# Fitting an antibody Fv to an acidic helical surface on ClpS

The chemical problem at this site on the Clp protease adaptor ClpS from Bacteroidales is that carboxylates sit right among aromatic and aliphatic side chains. A binder has to cover the greasy parts of a mostly helical surface while leaving each acidic group either a polar partner or access to water.

Target sequence: MSNHYFDKPDKGSNLEEKKEKTHSLILYNDDHNEYDFVIECLIDICNHAKCQAEQCTLIAHHNGKCDVKKGDLKTLDEMRNDLIIKGLNAEIVNNN

Starting Fv: VH: QVQLQESGPGLVAPSQSLSITCTVSGFSLSRSTVNWVRQPPGKGLEWLGMIWAMGRTGYNSALKSRLSISKDNSKSQVFLKMNSLHTDDTARYYCARSEYMAIGYWGQGTTVTVSS VL: DIVLTQSPASLSASVGETVTITCRASGNIGISLAWYQQKQGKSPQLLVYYAIYLLDGVPSRFSGSGSGTQYSLKINSLQPDDFGSYYCQHYFSTPYTFGGGTKLEIK

Structure prediction before any mutation:
């Protein structure tokens, strides 16, 4: 059965965009992972362009941490788990 | 202690293929990027290509049709193969580990002479 | 391909002098530039990464500068150990390329 009569997509699209931006994935510096490997992980797991991954890795190296992705909790949790499997140190923070 | 050592054929005839093995120690190939660089006698450095930790490769554009880089993580070896050699391929060939995306740890290199 | 043009191609200087070697890129490479020293008969050695950062163990008399398309390596108070060849190299995008080199001879 179609629900088109009750569908008002304008507010739905705004809600989906806001939901995607509620959290941040934070990468922490550590002395155990090789610099280039961190860059490779950000490219493959977080879908960074090379320059973006290099900038984030440099920031984490110098400042101790970097916000590498914003999004919804479910999407970021998948990325966080994949980074942890690679031996990286990452956590999710709530932007609210 | 990071070490890289190249082993190659020394002398190769034109039109044949070159194979060089880079044996590494003190680090894991599964977590490091390795570059290949050559230097013809009395000339400058030429980047040949690289292999990332997860196996992605990049190559010198002019040589790409003749080059192949591969590795065996369990044997700690990186391999360079170059087909269709000519005398301009005479050079010292280096394998080197990246550091900060630059080329931080170099092997001693191995000389390859392409001559009849 | 991004071409790196080094100048000068060769240079003679006395111990105690300050020298500057330049590297110009044919396109914007941001800060993705390294400098190497190669002494005769030896493998190259990394000096500077990301244009300005000295690798640990490199003497502080070396300094890198620049961004975009113009880069310099400065060597203050030259020592006898500083002679050899110097190369810039970019790693902005594949293929990576080296400059043509600068041969530094100490008088």
């Amino acid at each position: 059965m179609s629900n088109h009569y009750f569908d008002k997509p304008d507010k739905g699209s705004n809600l989906e965009e806001k939901k995607e931006k509620t959290h941040s994935l934070i990468l922490y510096n550590d002395d155990h992972n090789e610099y280039d490997f961190v860059i490779e992980c950000l490219i493959d797991i977080c879908n960074h362009a090379k320059c973006q991954a290099e900038q984030c890795t440099l920031i984490a190296h110098h400042n101790g941490k970097c916000d590498v992705k914003k999004g919804d909790l479910k999407t970021l949790d998948e990325m966080r788990n994949d980074l942890i499997i690679k031996g990286l140190n990452a956590e999710i923070v709530n932007n609210n | 202690q990071v070490q890289l050592q190249e082993s190659g054929p020394g002398l190769v005839a034109p039109s044949q293929s070159l194979s060089i093995t880079c044996t590494v120690s003190g680090f894991s190939l599964s977590r490091s990027t390795v570059n290949w660089v050559r230097q013809p006698p009395g000339k400058g450095l030429e980047w040949l290509g690289m292999i990332w930790a997860m196996g992605r490769t990049g190559y010198n554009s002019a040589l790409k049709s003749r080059l192949s880089i591969s590795k065996d993580n369990s044997k700690s070896q990186v391999f360079l193969k170059m087909n269709s050699l000519h005398t301009d391929d005479t050079a010292r060939y280096y394998c080197a580990r990246s550091e900060y995306m630059a080329i931080g740890y170099w092997g001693q290199g191995t000389t390859v002479t392409v001559s009849s | 391909d991004i071409v790196l043009t080094q100048s000068p191609a060769s240079l003679s200087a006395s111990v105690g002098e300050t020298v500057t070697i330049t590297c110009r890129a044919s396109g914007n490479i941001g800060i993705s530039l390294a400098w190497y020293q190669q002494k005769q008969g030896k493998s190259p050695q990394l000096l500077v990464y990301y244009a300005i950062y000295l690798l640990d163990g490199v003497p502080s008399r070396f300094s890198g500068s620049g961004s975009g398309t113009q880069y310099s390596l400065k060597i203050n108070s030259l020592q006898p150990d500083d002679f050899g060849s110097y190369y810039c190299q970019h790693y902005f995008s594949t293929p990576y390329t080296f400059g043509g080199g600068t041969k530094l001879e100490i008088k």

All structures and binding outcomes here come from computation, and none is a measurement. Numbering runs sequentially along each chain, without an antibody numbering scheme. Binder residues are marked heavy or light, and all others belong to the target. Each candidate is built on the best design so far, called the template.

At the start, heavy R31 reaches target N33, F37 and K86, while heavy W52, A53 and M54 gather around target E40. Heavy R56 and R97 form salt bridges with target D44 and E34, respectively. In CDR-H3, heavy Y100 lies against target Y35 and H61, and heavy S98 and M101 hydrogen-bond to target D36. The light chain covers target Y35, K50, C51, E54, L58 and H62.

## Heavy S30I and light Y50F

The binder with heavy S30I and light Y50F is a weaker predicted hit than the template. Heavy position 30, in CDR-H1, only grazes target F37 with either side chain. In CDR-L2, light F50 keeps the ring contacts with target Y35, E54 and L58 but lacks the hydroxyl that bonded to E54. Light S32 picks up a hydrogen bond to that carboxylate, yet the missing hydroxyl remains a plausible cost.

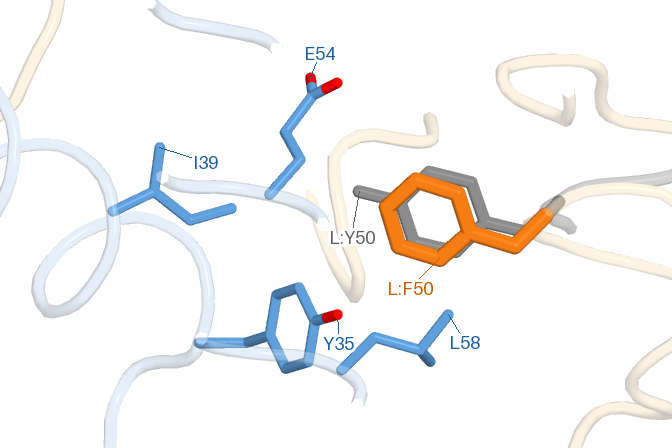
Light Y50F beside target Y35, E54 and L58, with the old side chain in gray, the new one in orange and target residues in blue. The close-ups each come from a single predicted structure, whose polar contacts are dashed; the description keeps to bonds found in a majority of the models.

## Heavy S30T and heavy W52V

For heavy S30T with heavy W52V, the computed result is a large loss in binding relative to the template. Heavy W52, in CDR-H2, spreads its indole over target I39 and E40, and valine offers far less surface. That seems more consequential than adding a methyl at peripheral heavy position 30, but the candidate cannot be placed reliably, so its contacts are unknown.

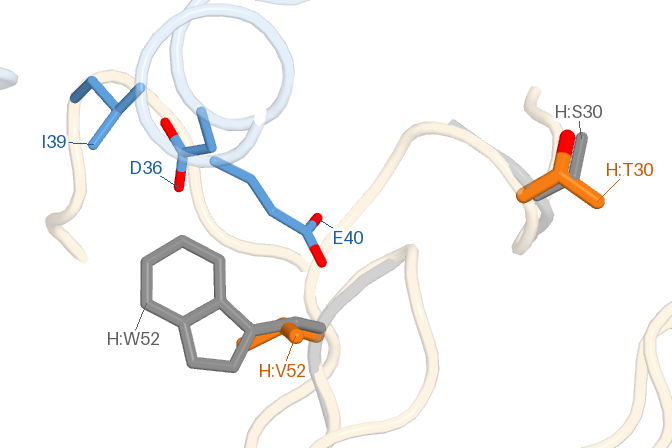
Heavy W52V and S30T, with target D36, I39 and E40.

## Heavy G55Y and light Y50K

Predicted affinity for the variant with heavy G55Y and light Y50K drops sharply. No dependable binding geometry emerges. Lysine could in principle pair with target E54, but it cannot reproduce the flat face that light Y50 presents to target Y35 and L58. Heavy G55 sits at the fringe of target E40, where a tyrosine might crowd or strain the CDR-H2 turn.

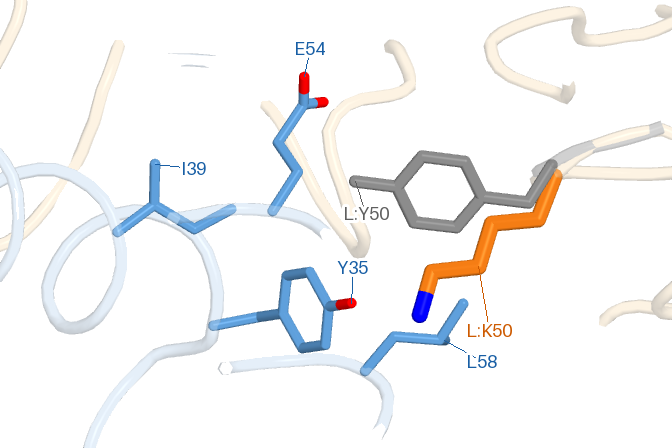
Light Y50K laid onto the template's pose, near target Y35, E54 and L58.

## Heavy Y100I and light I31R

Here's the deal with heavy Y100I plus light I31R: the Fv is predicted to bind much worse. The first substitution removes the ring resting on target Y35 and H61. The second puts a CDR-L1 charge where isoleucine brushed the nonpolar target L58. Either could hurt, and the modelled complex is too uncertain to separate them.

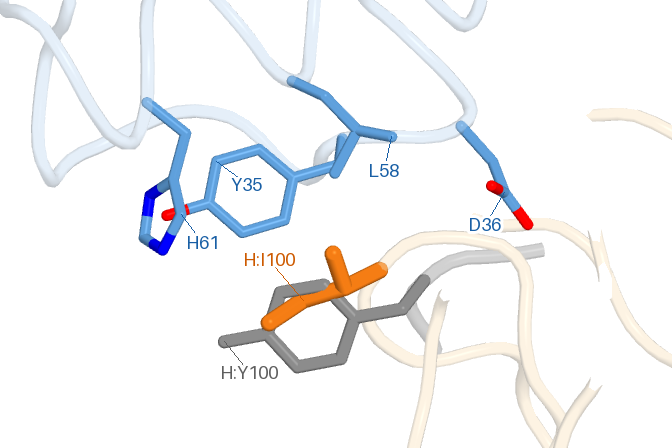
Heavy Y100I, with target Y35, D36, L58 and H61.

## Heavy S30R and heavy Y100D

With heavy S30R and Y100D, the binder is modelled as a far weaker hit than the template. Its position on the target is unresolved. Aspartate gives up the aromatic surface of heavy Y100 and brings negative charge near target E34 and D36, so lost packing and repulsion are both reasonable suspects. The bulky arginine near target F37 may contribute too.

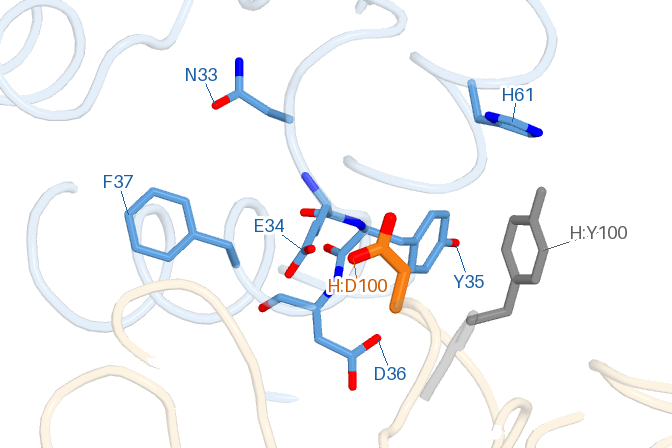
Heavy Y100D superimposed on the template's pose, with target E34, Y35, D36 and H61.

## Heavy S98R and light Y50K

Computed binding for heavy S98R with light Y50K shows a steep loss against the template. Extra positive charge sounds attractive on an acidic surface, but heavy S98 already bonds to target D36, and arginine may not fit in its place. The light Y50 ring and hydroxyl are also gone. There is no trustworthy structure to check either explanation against.

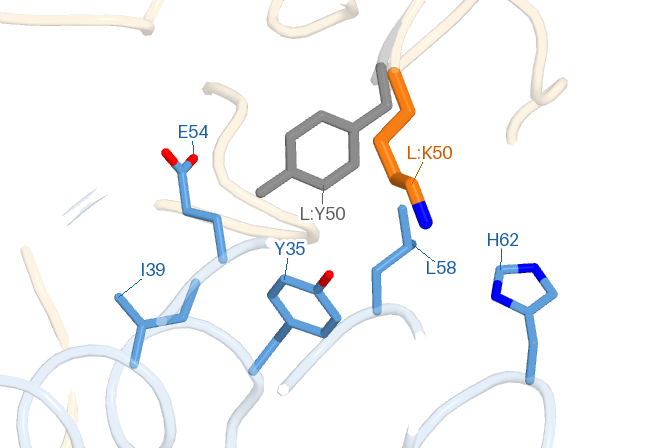
Light Y50K placed on the template's pose, among target Y35, E54, L58 and H62.

## Light Y53F and light F92W

Predicted affinity for the light Y53F and F92W variant goes up. In CDR-L2, light Y53 leaned on target H62, and phenylalanine keeps that contact while adding target L58, a natural partner for a less polar ring. In CDR-L3, light W92 retains the backbone hydrogen bond to target K50 and the contact with C51, perhaps covering it more fully. Neither substitution can take sole credit, and both enter the template.

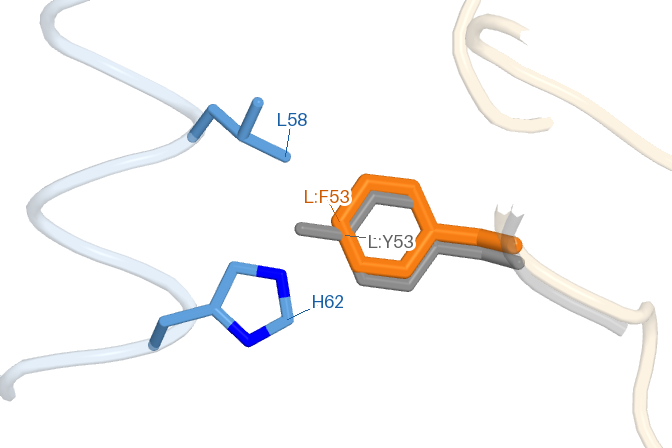
Light Y53F next to target L58 and H62.

## Heavy A53V and heavy Y100L

The story with heavy A53V and Y100L is that the Fv is expected to bind far worse. It finds no convincing placement. Heavy A53 touches target F37 while its backbone bonds to E40, an arrangement that a branched side chain could disturb. Leucine keeps heavy position 100 hydrophobic but may be a poor match for the rings of target Y35 and H61.

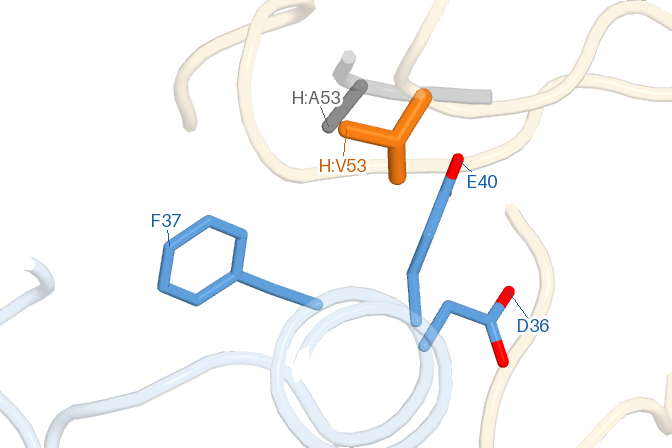
Heavy A53V, with target D36, F37 and E40.

## Light Y91F and light Y96V

The binder carrying light Y91F and Y96V, both in CDR-L3, is a weaker predicted hit than the template. Light F91 preserves the backbone bond to target K50, whereas light V96 loses the tyrosine's glancing contact with that lysine.

The heavy chain's contacts shift too. Heavy W52 leaves target I39, and heavy S98 loses its bond to target D36. New contacts, including heavy S32 with target E34 and heavy M101 with target Y35, apparently do not compensate. One inference is that these tyrosines help position neighbouring loops.

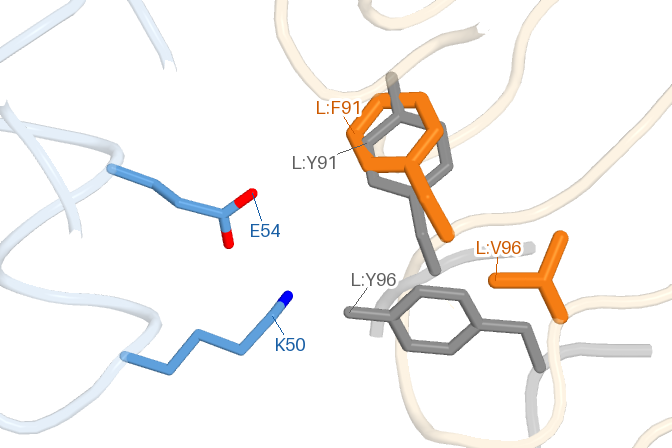
Light Y91F and Y96V, with target K50 and E54.

## Light Y50L and light Y96F

Modelling light Y50L with light Y96F gives a large binding loss relative to the template. Leucine supplies neither an aromatic face for target Y35 nor a hydrogen bond for E54. That looks more disruptive than removing a hydroxyl from light Y96, which only skims target K50, although the candidate's own contacts cannot be assigned.

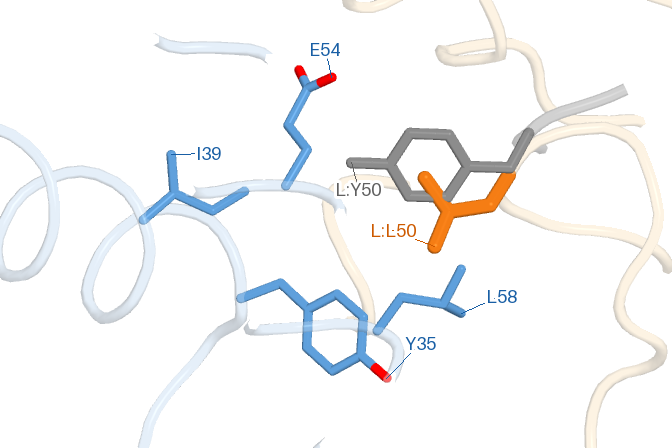
Light Y50L, with target Y35, I39, E54 and L58.

## Heavy R31G and light I31S

Predicted affinity falls a long way with heavy R31G and light I31S. Heavy R31 hydrogen-bonded to target N33 and the K86 backbone while lying along F37, and glycine manages only faint contact with target E34 and F37. Light S31 loses the marginal touch on target L58.

Although a few contacts form elsewhere, heavy A53 comes off target F37, and light Y50 loses both its contact with target Y35 and its bond to E54. The arginine may therefore help seat the whole Fv.

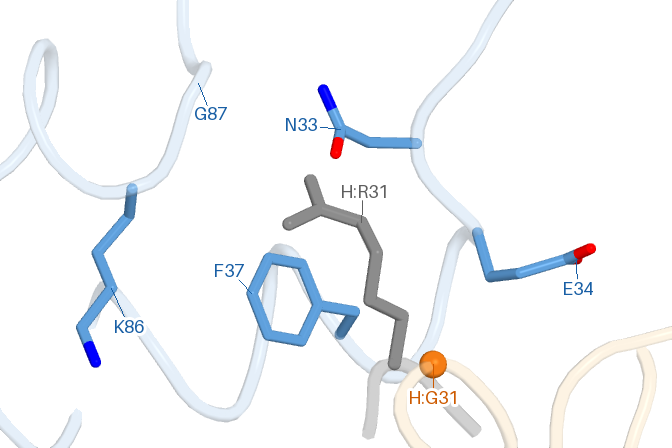
Heavy R31G, with target N33, E34, F37 and K86.

## Heavy T33D and light Y96F

Here's how heavy T33D plus light Y96F comes out: modelled binding is much worse. Heavy T33, in CDR-H1, sits just within reach of target D36, so aspartate would put two carboxylates close together. Repulsion is a sensible guess, but no reliable complex supports it, and light Y96F could share the blame.

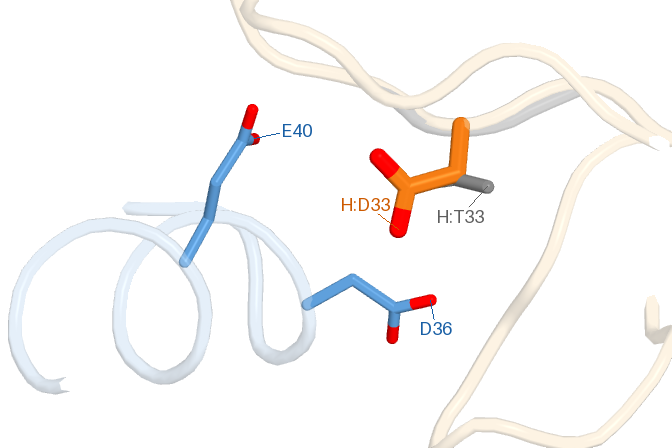
Heavy T33D overlaid on the template's pose, near target D36 and E40.

## Heavy T33I and heavy R56T

The binder with heavy T33I and R56T is a stronger predicted hit than the template. Heavy I33 turns a marginal contact with target D36 into real packing. In CDR-H2, heavy T56 gives up the salt bridge to target D44 and makes no lasting contact.

Around them, heavy R31 settles against target E34, heavy W52 trades target I39 for I43, and the heavy Y100 backbone bonds to target D36. The bonds from heavy S98 to target D36 and from light W92 to target K50 disappear. Closer packing may outweigh the salt bridge, since such bridges often contribute little when exposed to water. Both substitutions are carried forward.

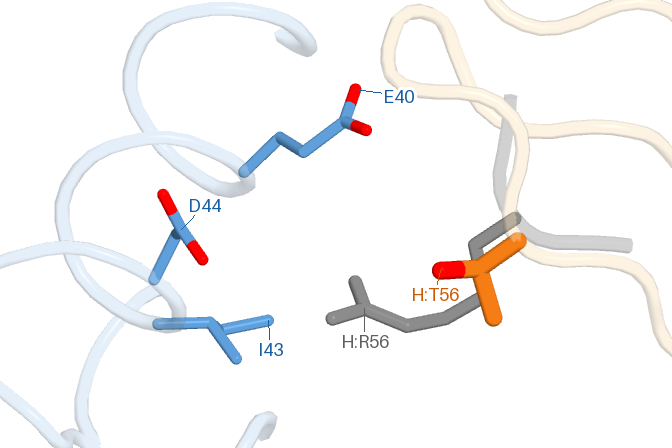
Heavy R56T, with target E40, I43 and D44.

## Heavy M101H and light T94D

For heavy M101H with light T94D, the computed result is a gain in binding over the template. Heavy M101 bonded to target D36 through its backbone and rested against D36, I39 and E54. Histidine keeps the backbone bond and the I39 contact, adds a side-chain hydrogen bond to D36, and meets target K50 instead of E54.

Heavy W52 regains target I39 and light W92 regains its bond to target K50, while the heavy Y100 backbone releases target D36. Giving that carboxylate a polar side-chain partner is an appealing explanation. Light position 94 has no stable target contact before or after, though an indirect effect is possible. Both substitutions join the template.

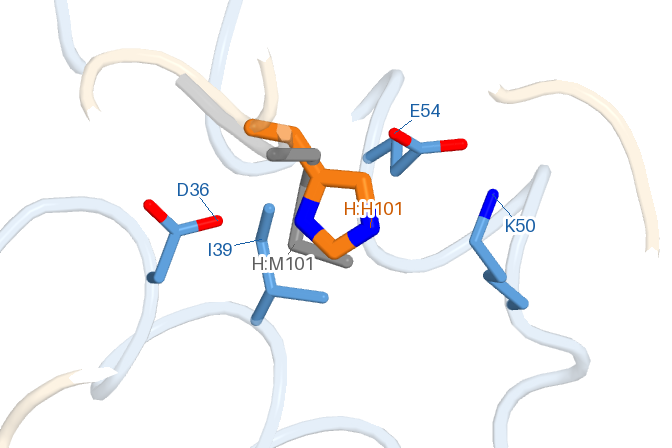
Heavy M101H, with target D36, I39, K50 and E54.

## Heavy Y100I and light Y91G

Expected affinity for the heavy Y100I and light Y91G variant goes far down. Its binding geometry is undetermined. Isoleucine again removes the ring facing target Y35 and H61. Glycine could still make the backbone bond from light position 91 to target K50, but losing the side chain may loosen CDR-L3.

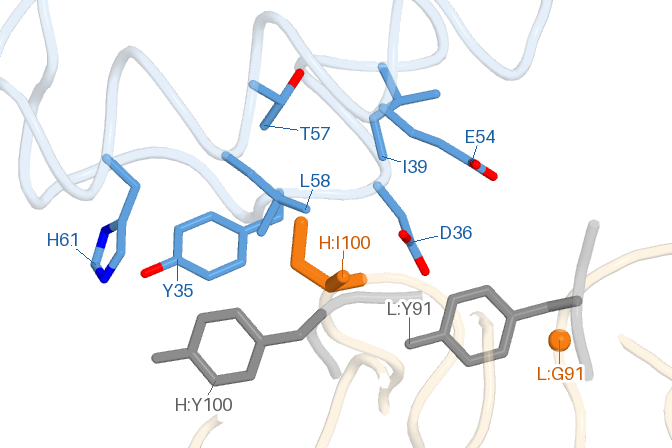
Heavy Y100I and light Y91G, with target Y35, D36, E54, L58 and H61.

## Heavy S30R and light Y49M

The deal with heavy S30R and light Y49M is that predicted binding gets much worse. Heavy S30 and the framework residue light Y49 make only passing contact with target F37 and H62, respectively, and the candidate has no well-defined placement. These contacts do not explain so large a loss.

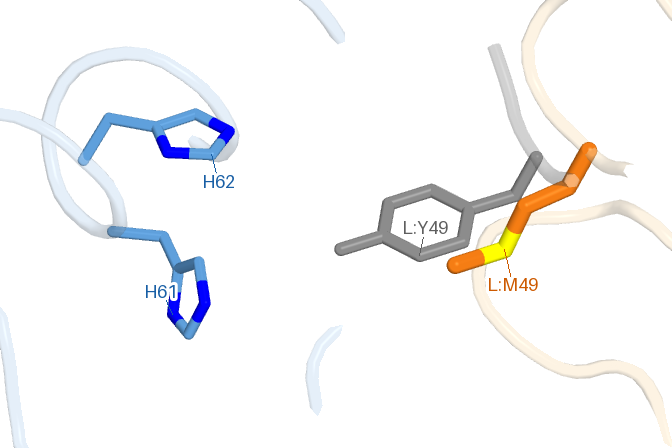
Light Y49M near target H61 and H62.

## The resulting Fv and what the predictions favor

The best design combines heavy T33I, R56T and M101H with light Y53F, F92W and T94D. It is predicted to bind far better than the starting Fv, and its interface is modelled with confidence.

Final Fv: VH: QVQLQESGPGLVAPSQSLSITCTVSGFSLSRSIVNWVRQPPGKGLEWLGMIWAMGTTGYNSALKSRLSISKDNSKSQVFLKMNSLHTDDTARYYCARSEYHAIGYWGQGTTVTVSS VL: DIVLTQSPASLSASVGETVTITCRASGNIGISLAWYQQKQGKSPQLLVYYAIFLLDGVPSRFSGSGSGTQYSLKINSLQPDDFGSYYCQHYWSDPYTFGGGTKLEIK

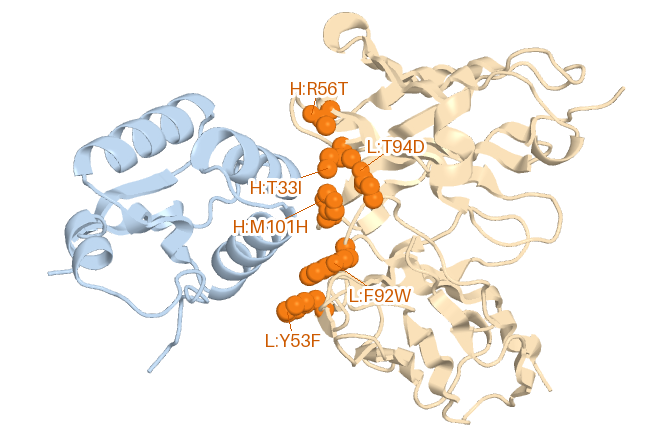
The whole final complex, with the target in pale blue, the binder in pale orange and side chains that differ from the start as orange spheres.

Because substitutions come in pairs, preferences at single positions are inferences. The predictions favor aromatic coverage of the helices: heavy W52 on target I39 and E40, heavy Y100 on target Y35 and H61, light F53 on target L58 and H62, and light W92 on target C51. Light position 50 does best as tyrosine, with a ring for target Y35 and L58 and a hydroxyl for E54.

They also favor well-placed partners for the charged groups. Target D36 takes hydrogen bonds from heavy H101, with nonpolar heavy I33 alongside. Heavy R31 bonds to target N33 and forms a salt bridge with E34. The backbones of heavy A53 and M54 hold target E40, and those of light Y91 and W92 hold target K50. The salt bridge to target D44 appears dispensable, at least alongside heavy T33I.

The predictions argue against replacing the central rings with aliphatic or charged side chains, stripping heavy R31, or placing an acid near target D36. Changes at heavy S30 and light Y96 appear only in losing candidates, so sparse contact does not make a position safe to change. Adding positive charge is no shortcut on this acidic surface either, since every candidate that introduces lysine or arginine is predicted to bind far worse.